# Designing a minibinder for a Thermogladius exosome protein

The target is an exosome protein from Thermogladius, possibly a single domain of it: MERGRKEEVKLGVKEVEVSTHCHATEDCSRVLVALHNVIPAELRDRVRVEEEDLEGFYGNRIKVMKIRVGEKGVLENILRNLGKTDRSLLNASLDLRFDGRTGRFFIRLDKQSLFQGKFVLNDADDVVKVVVHFKGLKNVNELRSLLDSIPGE

The starting minibinder is: SKEDKKEVNELLQQLVEEGGFSEKSVAIVDYQYLSGELSVKVIKKVVKLLLKIKKAFRKGNEKKVKKYTKKLAKVMRRNGASPIDIKVILESQ

Co-folded model of the target and the binder:
Amino acid sequence: MERGRKEEVKLGVKEVEVSTHCHATEDCSRVLVALHNVIPAELRDRVRVEEEDLEGFYGNRIKVMKIRVGEKGVLENILRNLGKTDRSLLNASLDLRFDGRTGRFFIRLDKQSLFQGKFVLNDADDVVKVVVHFKGLKNVNELRSLLDSIPGE
Amino acid sequence: SKEDKKEVNELLQQLVEEGGFSEKSVAIVDYQYLSGELSVKVIKKVVKLLLKIKKAFRKGNEKKVKKYTKKLAKVMRRNGASPIDIKVILESQ
């Protein structure tokens, strides 16, 4: 049986990328707070925000802000702070959020809620996007088992 | 990179000139690249499929429109794009 192996495969995270955009009409300091709030407090002093100013095809200016962290603690923080309804929605929609070919798991969080320290799923385009790169995780069933092993609040 | 963005801009120009896609649709595809959601390689595939969809639509070939739309949705979802973005790109035509 595979009982003991669940603990060994519990969280094989290669990297977590947390990213968002600051549009010309936004207060980038508030957007930056939202970005940082995804990161557990104990990790915040050890991360660096990568910023890049880009110009779109139609001349619109966007500041891209990213944090890359090789720590499973970011995923755990998200899962502990999602409400029960959102946790259920995430679990029920893993087929739409996981690419088994690359081991990437995608979570989209409401930007305004994050500024206030609240974790709310939001599938719109203006969000804080989280990409979790797993080591060797290949299918949704393995992902579901892994996520179920992380307690919620 | 600047070189990758230049390539992306050329692809976006094809959407405008060959495909007649609206500014809204082109801006969404551009945003997929700028956000880091889709790589240049994936953007190439997205643009190719969008042009095939438009061509099939102009010929009244409903089967091909449906086929290529399904392929487009799969490519974008597999790379983390929002299903809302896919819908908006197609409906803003």

Every structure here, and every gain, loss or tie in binding, is a computed estimate rather than a measurement.

## Binder helix 4 and the stretch beyond

What does N79Y do in binder helix 4? The candidate is expected to be a stronger binder and becomes the current lead. N79 only grazes target F106 and the tyrosine holds no lasting contact, so this site does not explain the gain. Elsewhere, binder Q13 meets target F57 and binder D85 pairs with target R108, while some helix 2 packing disappears.

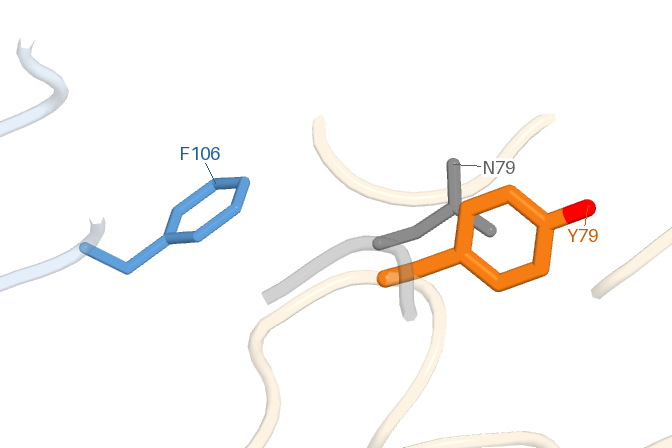
N79Y near target F106, with the old side chain in gray, the new one in orange and target residues in blue. Only one of the repeated predictions is pictured each time, with dashes for its possible hydrogen bonds; a bond that most other predictions lack is treated as absent in the text.

How does S82V/I84T fare, spanning a loop and helix 5? A weaker binder is expected, so the current lead stays. Valine loses the serine's faint contact with target R108, while threonine rests against target D123 as isoleucine does. Neither change can be blamed alone.

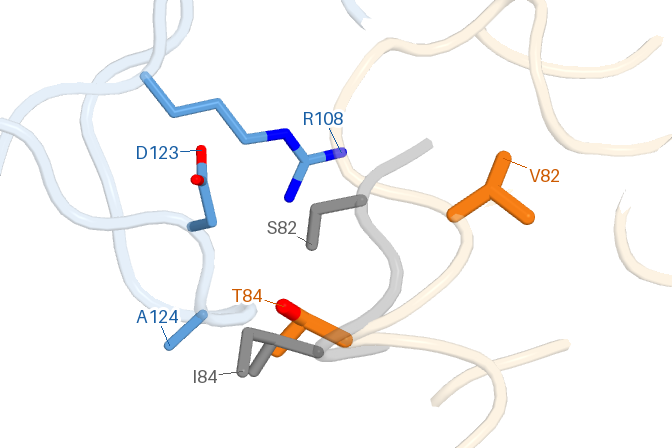
S82V/I84T with target R108, D123 and A124.

## Binder helix 2

What if E23D shortens an acidic side chain? This candidate is expected to bind more weakly and is dropped. Both residues lie against target Y58, and aspartate even adds a hydrogen bond to it. Binder S35 loses its backbone hydrogen bond to target K66, but the contacts give no clear cause.

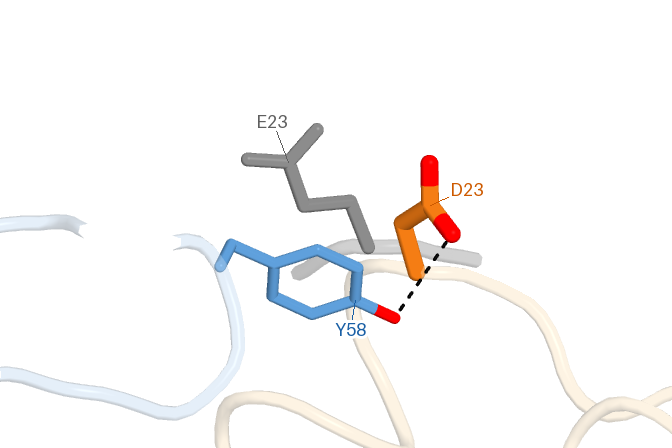
E23D beside target Y58.

And if D30E lengthens one? The prediction is a far weaker binder, which is set aside. D30 sits against target F57 and hydrogen-bonds to its backbone, whereas the glutamate version yields no reliable bound structure. The charge is unchanged, which suggests that reach matters here.

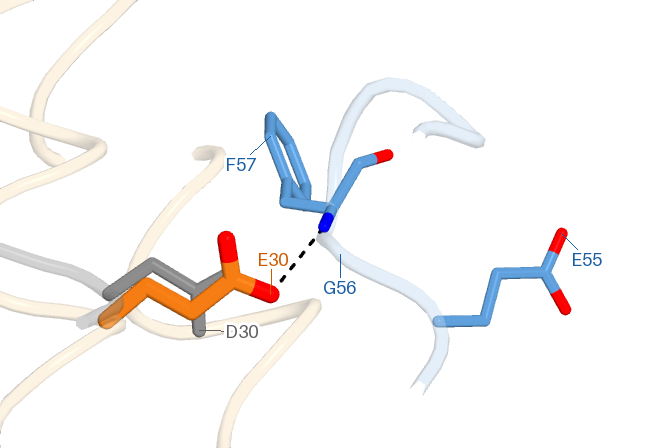
D30E with target E55, G56 and F57.

Does L34I make a difference? It is expected to give a weaker binder, and leucine stays. Either residue touches target L54. Isoleucine branches closer to the backbone and may fit the helix less comfortably, though the contacts do not show this.

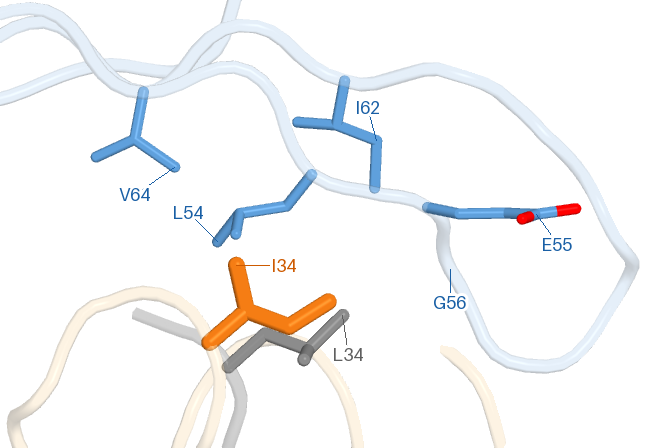
L34I among target L54, I62 and V64.

## The loop between binder helices 4 and 5

What comes of adding a methyl group with G80A? Predicted binding is about the same, and the current lead keeps its glycine. Glycine brushes target F106, and alanine brushes both F106 and R104, apparently too lightly to matter.

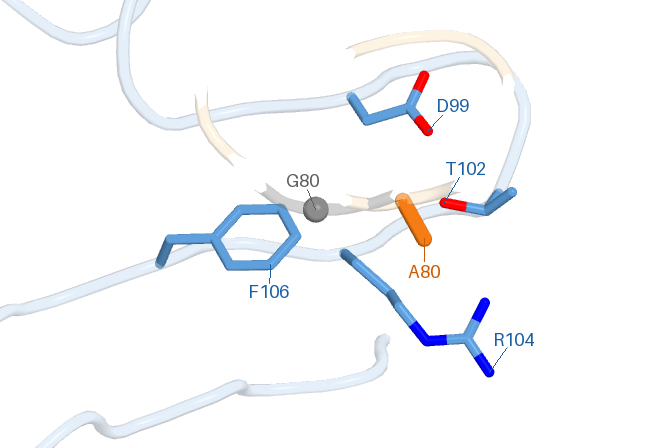
G80A near target R104 and F106, with the old binder overlaid on the new pose.

How about S82D, in the same loop? This candidate is expected to be a far stronger binder and takes over as the current lead. Where serine hardly reaches target R108, aspartate forms a salt bridge with it and lies against target F106. Pairing opposite charges is the likely benefit. Helix 2 also adjusts, with binder Y31 gaining contact with target L54 and V64.

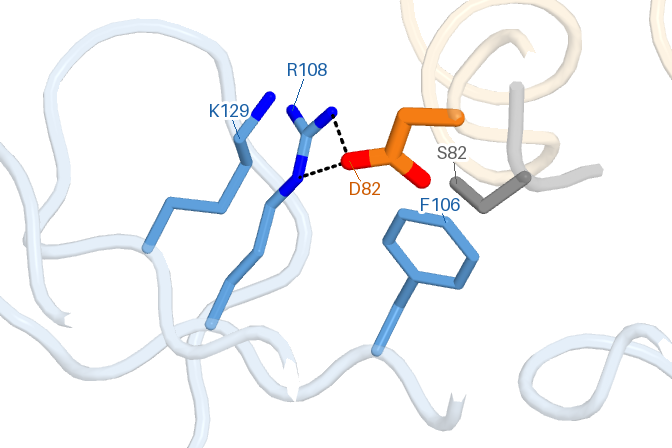
S82D with target F106, R108 and K129, the old binder overlaid on the new pose.

## Binder helices 2 and 4 and the loop at 82

What happens when D30M puts a nonpolar side chain in helix 2? The binder is expected to be weaker, and D30 remains. Methionine contacts target L54, F57 and I62 but lacks the hydrogen bond to the F57 backbone. The binder shifts, bringing its K5 to target E52 and pulling its E23 and V26 off target Y58. The new contacts seem not to repay those losses.

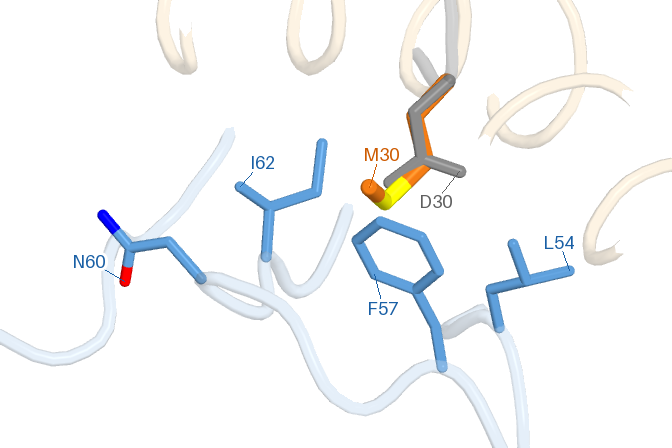
D30M among target L54, F57 and I62, with the old binder overlaid on the new pose.

Does removing a charge from helix 4 with R77Q matter? The candidate is expected to bind about as well and is not adopted. Arginine leans on target D99, while glutamine instead makes a backbone hydrogen bond with target R101, apparently an even trade.

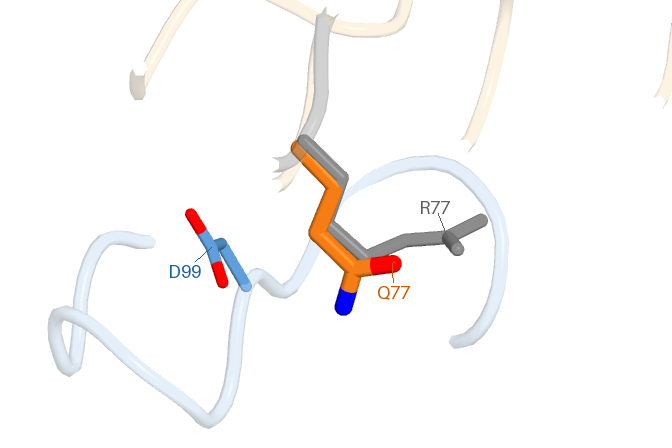
R77Q near target D99.

What does D82Y do to the loop? A far weaker binder is expected, leaving the current lead in place. Tyrosine touches target L96, R97 and D123 and hydrogen-bonds to R97, but gives up the F106 contact and the R108 salt bridge. Together with the serine and valine versions, this suggests that the site rewards negative charge over bulk.

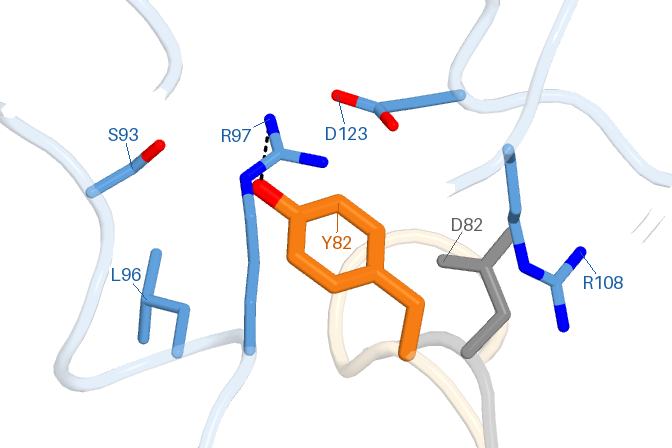
D82Y with target L96, R97, R108 and D123, the old binder overlaid on the new pose.

## Along binder helix 2

How does the target respond to I28D? The candidate is expected to be a far weaker binder and is discarded. Isoleucine rests against target D125, so the change puts one negative charge beside another. Repulsion and lost packing probably both contribute.

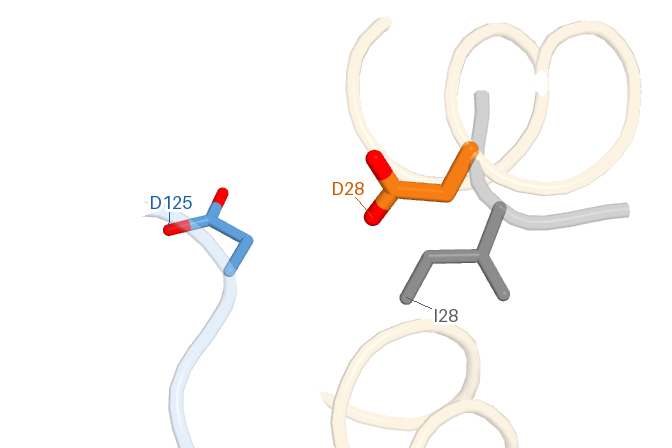
I28D beside target D125.

What about Q32L, one turn along? Expected binding is essentially unchanged, and glutamine stays. Neither side chain keeps a contact with the target, which may be why polarity counts for little here.

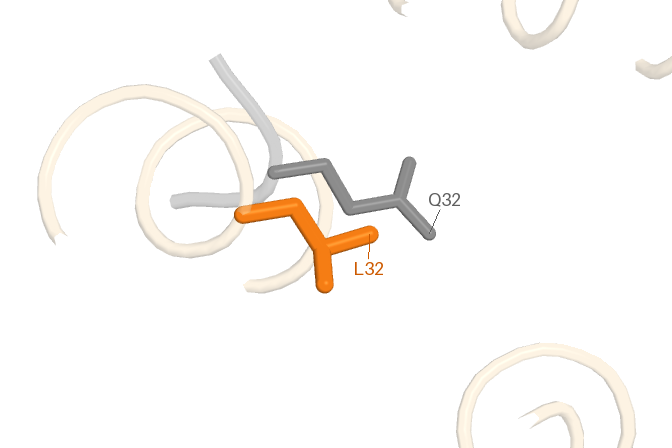
Q32L, with no target residue close enough to draw.

Where does D30I leave the design? It is predicted to bind more weakly and is not kept. Isoleucine contacts target L54 and I62 in place of G56 and F57, and the backbone hydrogen bond is gone. As with methionine, binder K5 reaches target E52 while binder E23 and V26 leave target Y58. Aspartate may therefore help position the whole helix.

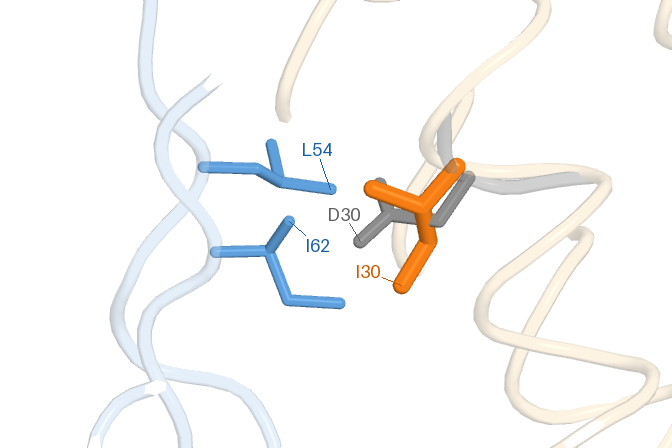
D30I with target L54 and I62, the old binder overlaid on the new pose.

## Across binder helices 1, 2, 4 and 5

What follows from E17D/Y79N, which alters helix 1 and restores asparagine in helix 4? This candidate is expected to be a stronger binder, and both changes enter the current lead. Position 17 has no lasting target contact either way, and N79 merely grazes target R104, where tyrosine holds nothing. Elsewhere, binder S35 regains target K66 and binder R77 meets target F98. The changed sites do not explain the gain, and neither earns credit alone.

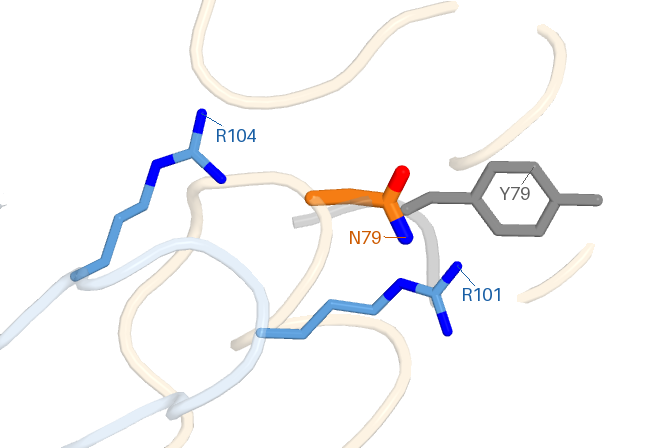
The Y79N change near target R101 and R104.

How does Y31K/D85E perform, in helices 2 and 5? The expectation is a weaker binder, so neither change is kept. Lysine pairs with target D125 and hydrogen-bonds to H23, but loses tyrosine's hydrogen bond to target H21 and its contact with V64. Glutamate keeps the salt bridge to target R108 and adds one to K129, yet comes close to the negative D125. Binder K24 and R78 also lose their salt bridges. The two changes cannot be judged separately.

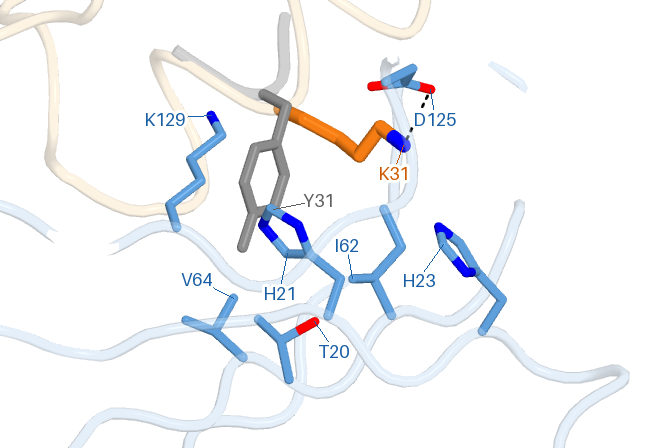
The Y31K change among target H21, H23, V64 and D125.

What is the effect of making helix 5 more polar with V88N? The candidate is expected to be a weaker binder, and valine stays. Valine lies against target A124 and D125. Asparagine keeps A124 and hydrogen-bonds to the target's D123 backbone, but leaves D125, while binder R77 and R78 lose contacts. A compact nonpolar group seems the better match.

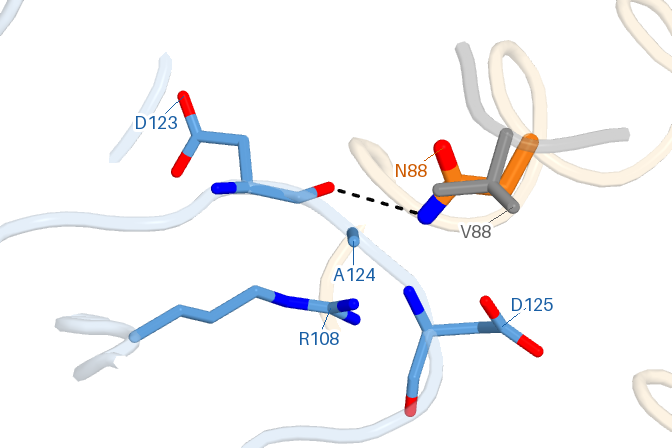
V88N with target D123, A124 and D125.

What do two aromatic rings do in D30Y/G80W, in helix 2 and the loop after helix 4? Predicted binding is far weaker, and the current lead stands. Tyrosine still touches target G56 and F57 but lacks the backbone hydrogen bond, and tryptophan loses glycine's light contact with target R104 and F106. The result fits the other replacements of D30, though either change could be responsible.

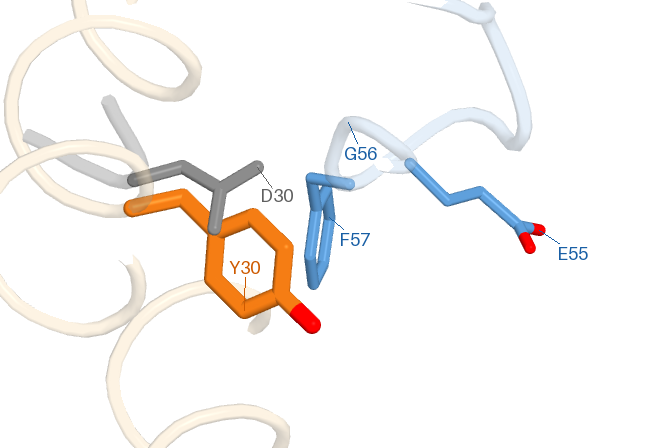
The D30Y change with target E55, G56 and F57.

## The whole interface

The best design carries E17D/S82D, with position 79 back at asparagine. It has a confidently modelled interface and is expected to be a far stronger binder than the start.

Its sequence is: SKEDKKEVNELLQQLVDEGGFSEKSVAIVDYQYLSGELSVKVIKKVVKLLLKIKKAFRKGNEKKVKKYTKKLAKVMRRNGADPIDIKVILESQ

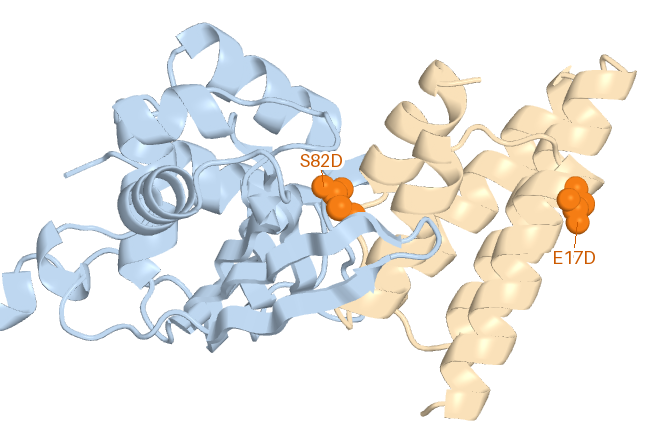
The final complex, with the target in pale blue, the binder in pale orange and side chains that differ from the start as orange spheres.

The predictions favor two short acidic side chains on the binder: D82, paired with target R108 beside F106, and D30, hydrogen-bonded to the backbone of target F57. Around them, binder N9, L12, Q13 and V26 gather on target F57, binder Y31 meets target H21, and binder D85 also pairs with R108. Glutamate is preferred to aspartate at binder position 23, and leucine to isoleucine at 34. Against target D125, the nonpolar I28 and V88 fare better than the polar replacements tried.

The models disfavor longer or nonpolar residues at binder position 30, an aromatic ring in place of D82, and negative charge at 28. They tolerate leucine at 32, glutamine at 77 and alanine at 80. Above all, they favor keeping the salt bridge from D82 and the backbone hydrogen bond from D30 over trading either for new contacts.